The surface we are looking at is a mostly helical patch on a bacterial YciI family protein, where aromatic and small nonpolar side chains lie among acidic residues and lysines. Our binder, a nanobody, covers it mainly with its CDR2 and CDR3 loops. Every structure and every shift in binding here comes from computation, not measurement.

Here is the target: MKYVCLGYIEEKKWETMSASGRNDFIDTCFAYDDVLRKEGRFIGGEALQSSRNAVTLQWKNGKVSITEGPYAETKEQLGGILILEARDLNHAIQLMSKHPGVKAGPFEIRPAEDLTGMILDSERRRSERGNEPERSGT

And here is the starting nanobody: QVQLQESGGGLVQPGGSLRLSCAASGSIDSDDVVGWYRQAPGKQREPVAISWDEDFTPYAEPVKGRFTISRDNAQNKVYLQMNSLKPEDTAVYYCWLFSFAPFLGSWGQGTQVTVSS

In silico complex, binder last:
């Protein structure tokens, strides 16, 4: 089963870290990611740029409103995601607990929703509307 | 910065054993990442064994079942027990430590292991 792990970081703290400290930390995280890959536990991951580069879209007053910056202005901002293959939540917690990234900021772990049934049902409904028989004599 | 010094390398016959030791100049916390890497002549440095915590210590495939990493935090030491040594284990072995307070990695200077008849 897939588990989405949302990693948060205090960007000011990260930005004040020495270059060698950041590189050593990154190298240690990637070494752990390589262990996860070898064990078939690493589905994917992305690191995010600063929240200063975010754009927030909201439906307001009958239109899409666009603002610069993250949706929530908090001390810790989303810094990256990791998608794990695990047997259950306890296993995902065990894998993520050993990841060096947990020492840099909190991770929120949730099971991914299995959308297979919803997707197939939706495709059927949309296809059936498009496949309605033509009216006789038109 | 923690300084690391490896010892216990040397010349050994195939099938023999060696125990490498790594002495740290400072404290090793139980949540520090410790490990051993090796570099054979003309090759890149590669991981051998990394202890992410007491319960998770993945080994490189060629050394599984033959090598065992351990640590003695009270003495600030990390060990690599190497059994059933093969000529392909010939390399310089490096101790590695990553601390989280502060975030900082350290490498030892290496110890030579040579397996030949």
């Amino acid at each position: 089963m897939k588990y989405v792990c949302l990693g948060y970081i205090e960007e000011k703290k990260w930005e004040t870290m020495s270059a060698s400290g950041r590189n050593d930390f990154i190298d240690t995280c990637f070494a752990y990611d390589d262990v996860l890959r070898k064990e078939g536990r690493f589905i994917g991951g992305e690191a995010l740029q600063s929240s200063r580069n975010a754009v927030t879209l909201q439906w307001k007053n009958g239109k899409v409103s666009i603002t610069e910056g993250p949706y929530a202005e908090t001390k810790e901002q989303l810094g990256g995601i990791l998608i794990l293959e695990a047997r259950d939540l306890n296993h995902a917690i065990q894998l993520m607990s050993k990841h060096p990234g947990v020492k840099a900021g909190p991770f929120e772990i949730r099971p991914a929703e299995d959308l297979t049934g919803m997707i197939l049902d939706s495709e059927r409904r949309r296809s059936e509307r498009g496949n309605e028989p033509e009216r006789s004599g038109t | 910065q923690v300084q690391l010094q490896e010892s216990g390398g040397g010349l050994v016959q195939p099938g023999g054993s060696l125990r490498l030791s790594c002495a740290a100049s400072g404290s090793i916390d139980s949540d520090d990442v410790v490990g051993w890497y090796r570099q054979a002549p003309g090759k890149q440095r590669e991981p051998v064994a990394i202890s992410w915590d007491e319960d998770f210590t993945p080994y490189a495939e060629p050394v599984k079942g033959r090598f065992t990493i351990s640590r003695d935090n009270a003495q600030n030491k990390v060990y690599l027990q190497m059994n059933s040594l093969k000529p392909e284990d010939t390399a310089v072995y490096y101790c590695w430590l990553f601390s989280f307070a502060p975030f900082l990695g350290s490498w030892g200077q290496g110890t030579q292991v040579t397996v030949s008849s």

We number sequentially along each chain, without an antibody scheme. Initially, binder Trp52 and Phe56 rest against target Tyr32 and Val35, while binder Phe98 and Phe103 meet target Phe25. Each mutant is built from, and compared with, the best design so far, which I call the reference.

We begin with phenylalanine 98 to tyrosine and leucine 104 to aspartate. This sequence is predicted to bind far more loosely. Binder Phe98 lies against target Asp24, Phe25 and Thr28, and Leu104 grazes that aspartate, but the mutant finds no reliable placement. Either a buried hydroxyl or charge repulsion could be responsible.

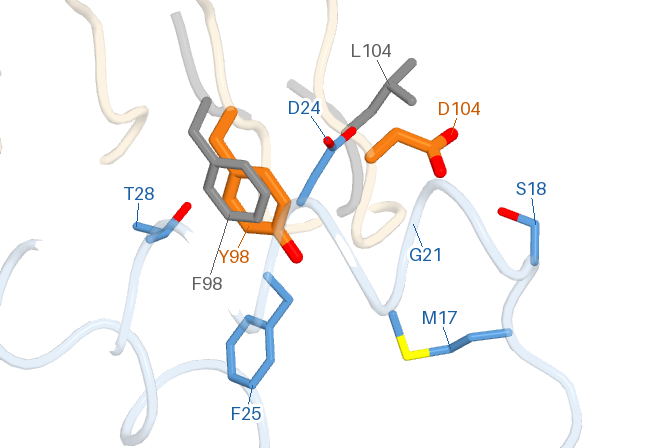
Phenylalanine 98 to tyrosine and leucine 104 to aspartate, old side chains gray and new orange, with target residues including Asp24 and Phe25 in blue. In every panel, a dashed line is a polar contact in that particular model; the text follows the consensus of the predictions, so the two can differ.

Phenylalanine 56 to tyrosine, set against the reference, gives a stronger predicted binder. The ring keeps its contacts with target Tyr32, Val35 and Lys98, and a new hydrogen bond to target Glu39 probably supplies the gain. We keep it.

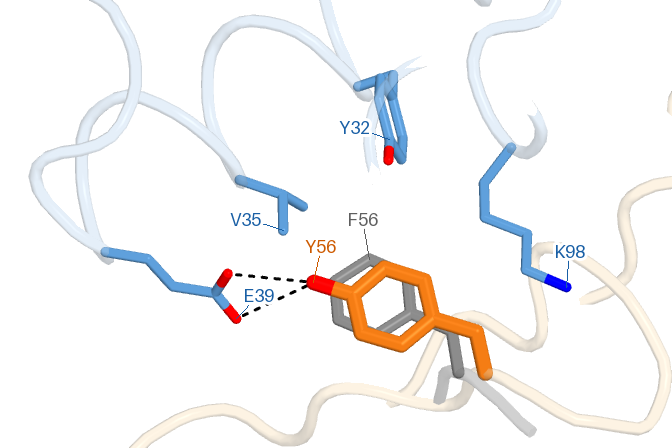
Phenylalanine 56 to tyrosine, beside target Tyr32, Val35, Glu39 and Lys98.

In this model, tryptophan 52 to phenylalanine appears to leave the nanobody better at binding. The smaller ring holds target Ala31, Tyr32 and Pro100 while releasing Thr28 and Val35, and binder Trp96 now reaches target Asp24. Less bulk may let the surfaces settle together. This becomes the reference.

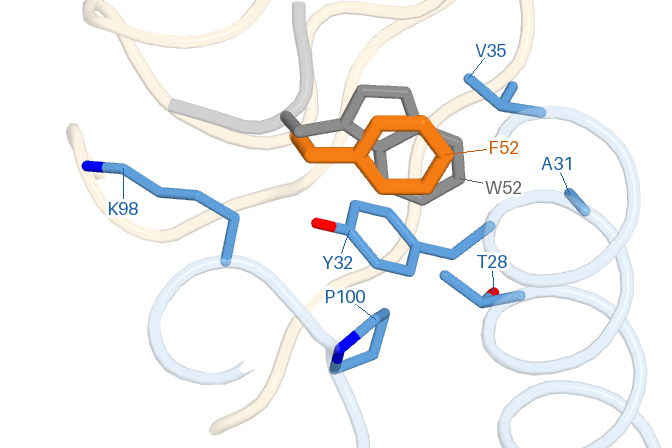
Tryptophan 52 to phenylalanine, among target Ala31, Tyr32 and Pro100.

Now take aspartate 53 to asparagine with glycine 105 to methionine. The prediction suggests that it binds much less strongly. Position 53 gives up its salt bridge to target Lys98. Methionine keeps the backbone hydrogen bond to target Asp24 and leans on that residue, which binder Trp96 leaves. Lost charge or added bulk might explain it.

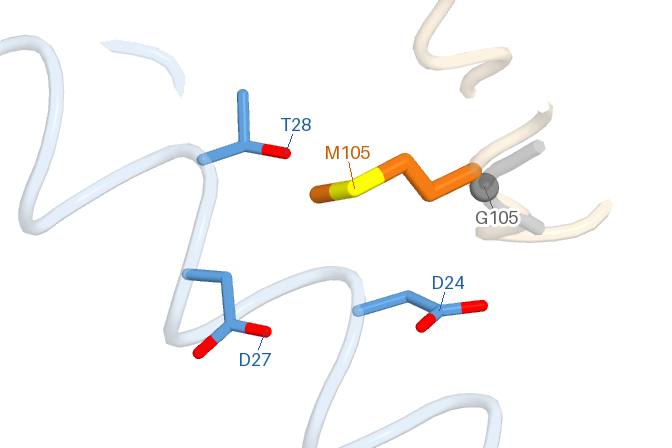
Glycine 105 to methionine, near target Asp24, Asp27 and Thr28.

Changing tyrosine 56 to phenylalanine and proline 58 to phenylalanine sharply decreases computed affinity. The new ring at 58 touches target Val35 and Lys38, but position 56 loses target Val35 and Glu39, and binder Phe52 leaves target Pro100. The extra ring may displace its neighbours, though the missing hydroxyl could matter too.

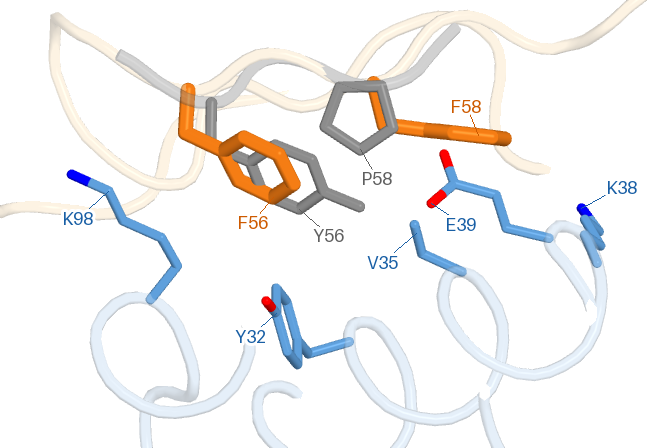
Tyrosine 56 and proline 58, each to phenylalanine, near target Val35, Lys38 and Glu39.

The sequence containing phenylalanine 100 to histidine is predicted to bind far more loosely. Phenylalanine spans target Phe25, Pro100 and Lys103, whereas histidine retains only the lysine. A smaller, more polar ring apparently covers this nonpolar patch poorly.

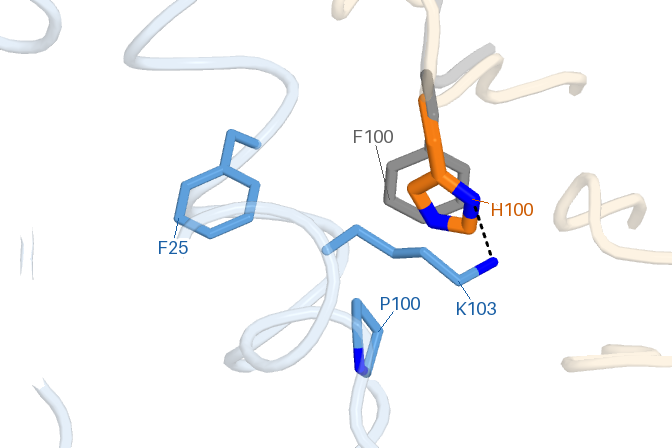
Phenylalanine 100 to histidine, facing target Phe25, Pro100 and Lys103.

Phenylalanine 98 to leucine with phenylalanine 103 to tyrosine makes a much weaker predicted binder. Both original rings touch target Phe25, and binder Phe103 also reaches target Met17 and Ala104. No dependable complex emerges, perhaps because this aromatic cluster is disturbed.

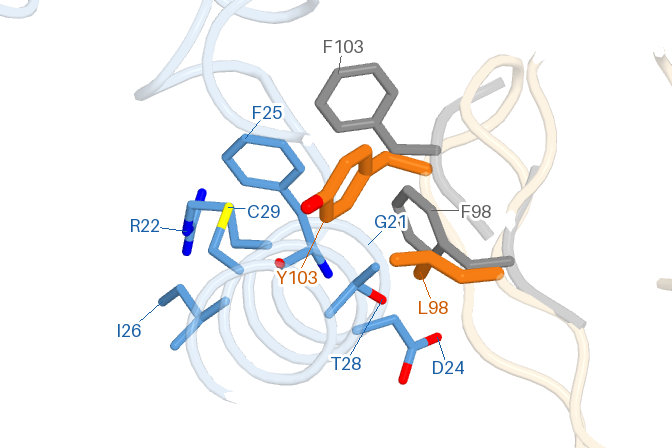
Phenylalanine 98 to leucine and phenylalanine 103 to tyrosine, overlaid on the earlier pose near target Phe25 and Thr28.

In the model, aspartate 55 to glutamate leaves binding about the same. A salt bridge to target Lys98 fades to a glancing contact, so this particular pairing seems to contribute little. The reference stays.

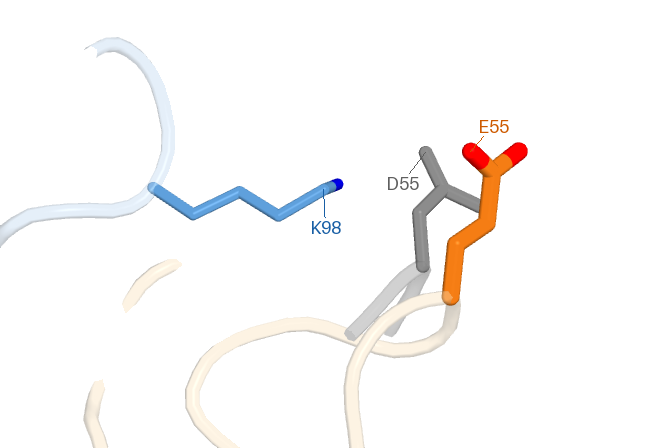
Aspartate 55 to glutamate, beside target Lys98.

With phenylalanine 98 to glutamine, the modelled nanobody seems to bind less strongly. Glutamine still touches target Asp24 and Thr28, even hydrogen bonding to the threonine, but loses Phe25. Binder Trp96 also shifts from target Asp24 to Thr28. The polar bond apparently cannot repay the lost aromatic contact.

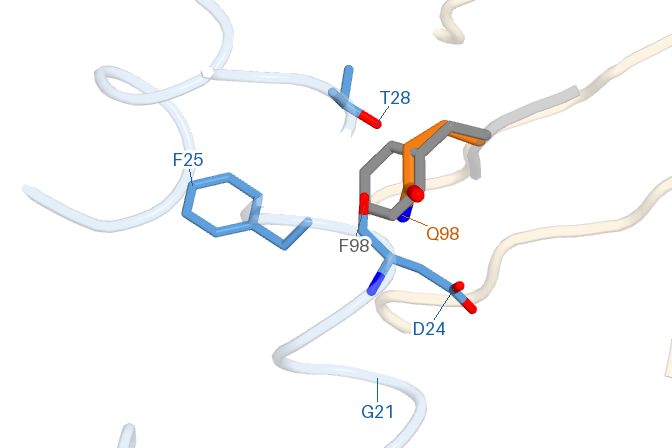
Phenylalanine 98 to glutamine, against target Asp24, Phe25 and Thr28.

Together, glutamate 54 to isoleucine and proline 102 to leucine increase predicted affinity. Neither position holds a lasting target contact, before or after. Elsewhere, binder Phe103 trades target Ala104 for Gly21, and binder Tyr56 loses target Val35 and its hydrogen bond to Glu39. These contacts do not explain the gain. Both changes go forward.

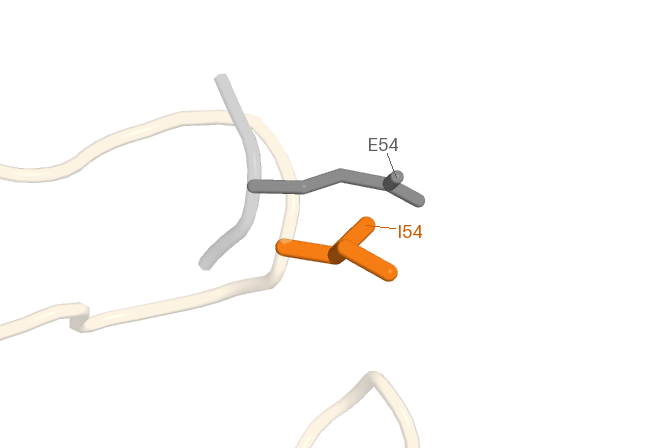
Glutamate 54 to isoleucine, with no target residue near enough to draw.

The sequence containing serine 30 to aspartate and tyrosine 56 to phenylalanine is expected to bind about as tightly. Position 30 makes no steady contact, and either ring at 56 meets target Tyr32 and Lys98. With the bond to target Glu39 already gone, the hydroxyl plausibly matters little. We keep the reference.

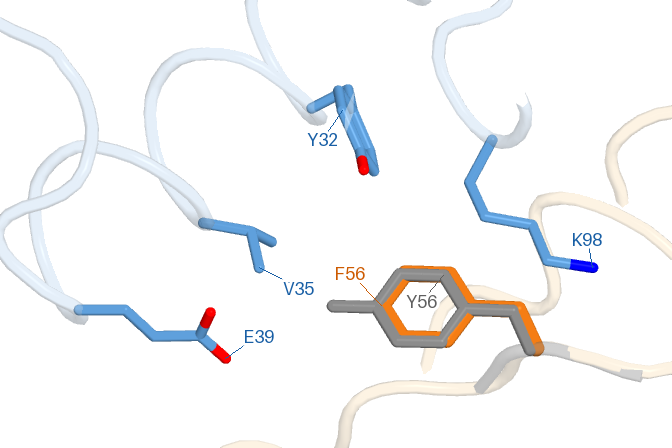
Tyrosine 56 to phenylalanine, beside target Tyr32, Glu39 and Lys98.

Phenylalanine 52 to isoleucine with phenylalanine 98 to lysine is computed to be a far weaker binder. The original rings cover the target helix from Asp24 to Val35, and without them the placement becomes uncertain. Losing flat surfaces and putting charge beside target Phe25 could both be costly.

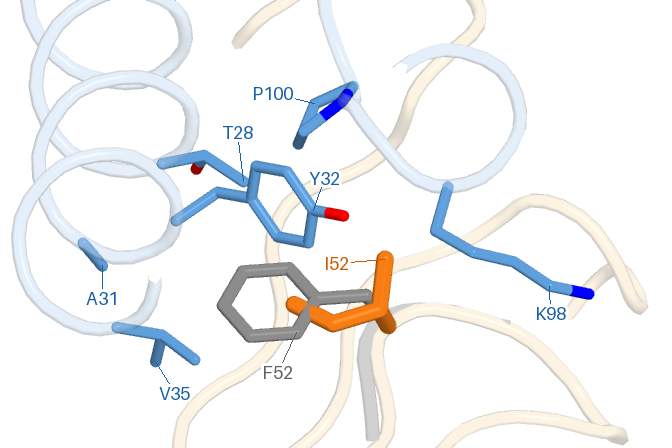
Phenylalanine 52 to isoleucine, overlaid on the earlier pose near target Ala31, Tyr32 and Pro100.

In this model, glycine 105 to histidine leaves the nanobody much worse at binding. Glycine's backbone hydrogen bonds to target Asp24, while the mutant has no convincing bound arrangement. Such a close approach may leave little room for a side chain.

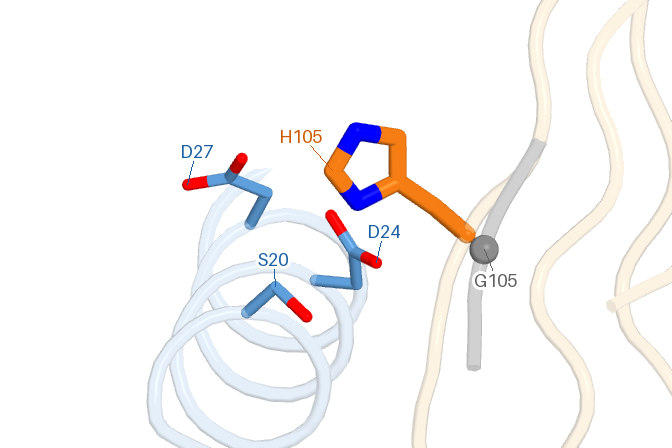
Glycine 105 to histidine, overlaid on the earlier pose near target Ser20, Asp24 and Asp27.

Phenylalanine 100 to tryptophan with leucine 104 to tyrosine seems, by prediction, to bind less strongly. Tryptophan retains target Phe25, Pro100 and Lys103. Leucine skims target Ser18, Ser20, Gly21 and Asp24, and tyrosine only the last. Such similar contacts offer no clear explanation.

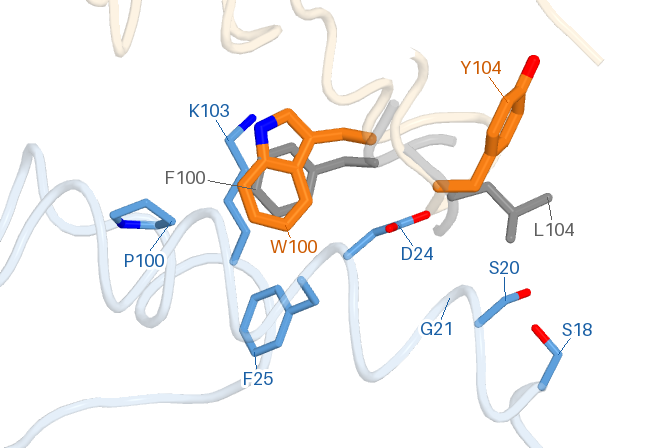
Phenylalanine 100 to tryptophan and leucine 104 to tyrosine, near target Asp24, Phe25 and Lys103.

Changing isoleucine 50 to tryptophan and glycine 105 to phenylalanine greatly decreases modelled affinity. Isoleucine only brushes target Ala31, and glycine bonds to target Asp24. The mutant cannot be placed with confidence, and either large ring might crowd the helix.

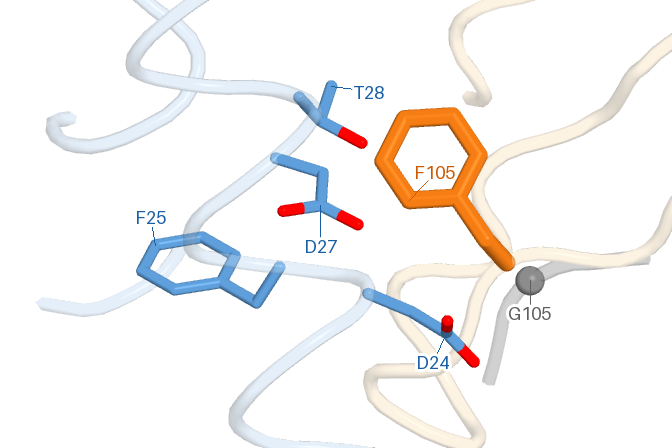
Glycine 105 to phenylalanine, overlaid on the earlier pose near target Asp24, Asp27 and Thr28.

The sequence containing phenylalanine 52 to leucine and phenylalanine 103 to histidine is predicted to bind far more loosely. In the reference, binder Phe52 nestles around target Tyr32, and binder Phe103 meets target Trp14, Met17, Gly21 and Phe25. The mutant yields no trustworthy complex, possibly because both sites lose nonpolar surface.

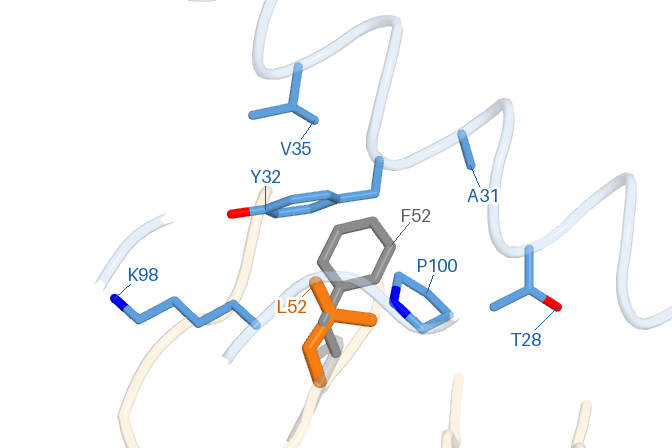
Phenylalanine 52 to leucine, among target Ala31, Tyr32, Val35 and Pro100.

Proline 58 to alanine with leucine 104 to aspartate gives a stronger predicted binder. Alanine keeps target Val35, and aspartate still just grazes target Gly21 and Asp24, so the contacts leave the gain unexplained. We adopt both. Since Asp104 is tolerated here, Tyr98 becomes the likelier culprit in our first mutant, although the background differs.

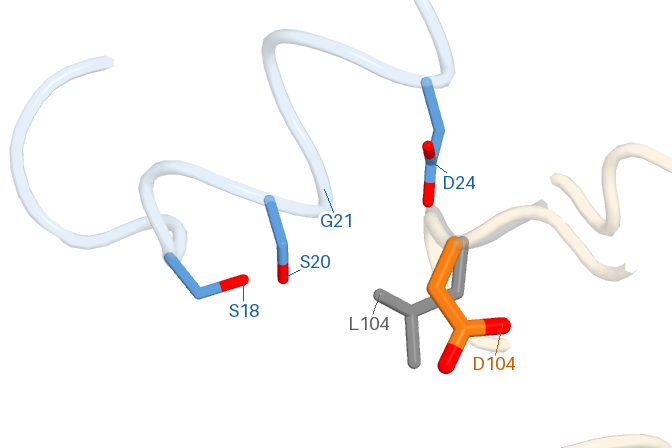
Leucine 104 to aspartate, near target Ser18, Ser20, Gly21 and Asp24.

In the model, phenylalanine 52 to tyrosine appears to leave the nanobody worse at binding. Tyrosine hydrogen bonds to the backbone of target Ala31 and Tyr32 but loses nonpolar contact with Ala31 and Val35, and binder Phe98 leaves target Thr28. Accommodating the hydroxyl probably costs more than it earns.

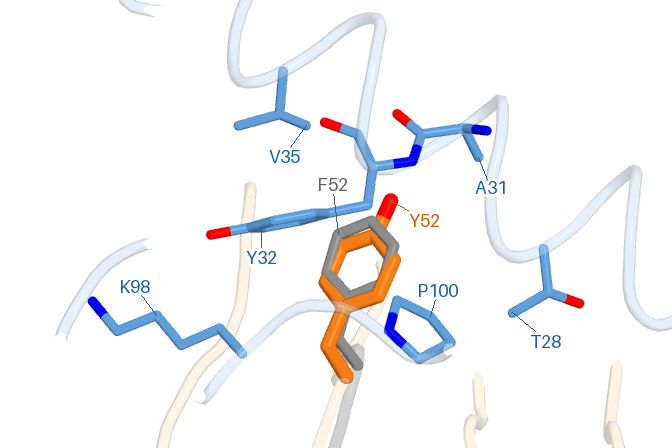
Phenylalanine 52 to tyrosine, among target Ala31, Tyr32, Val35 and Pro100.

So our best design carries Phe52, Ile54, Tyr56, Ala58, Leu102 and Asp104. It is predicted to bind far better than the starting nanobody, with a confidently modelled interface.

Here is its sequence: QVQLQESGGGLVQPGGSLRLSCAASGSIDSDDVVGWYRQAPGKQREPVAISFDIDYTAYAEPVKGRFTISRDNAQNKVYLQMNSLKPEDTAVYYCWLFSFALFDGSWGQGTQVTVSS

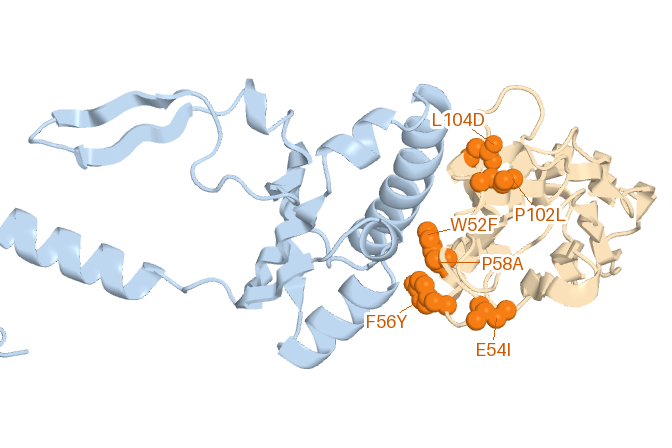
The whole final complex, target pale blue and binder pale orange, with side chains that differ from the start as orange spheres.

What, then, does this target want? The predictions favor plain phenylalanine rings: at binder position 52, against target Ala31, Tyr32, Val35 and Pro100, and at binder positions 98, 100 and 103, around target Phe25, though 103 is only ever changed alongside another position. They favor glycine at 105, its backbone bonded to target Asp24, an aromatic ring at 56 and a small residue at 58. Binder Asp53 may be worth keeping for its pairing with target Lys98.

The predicted gains involving positions 54, 58, 102 and 104 come in pairs, so no single change earns the credit, but they suggest room for variation around the core. Within that core, the predictions argue against bulk at 105 and against trading the phenylalanines for polar, charged or aliphatic side chains, even when the trade offers a new hydrogen bond.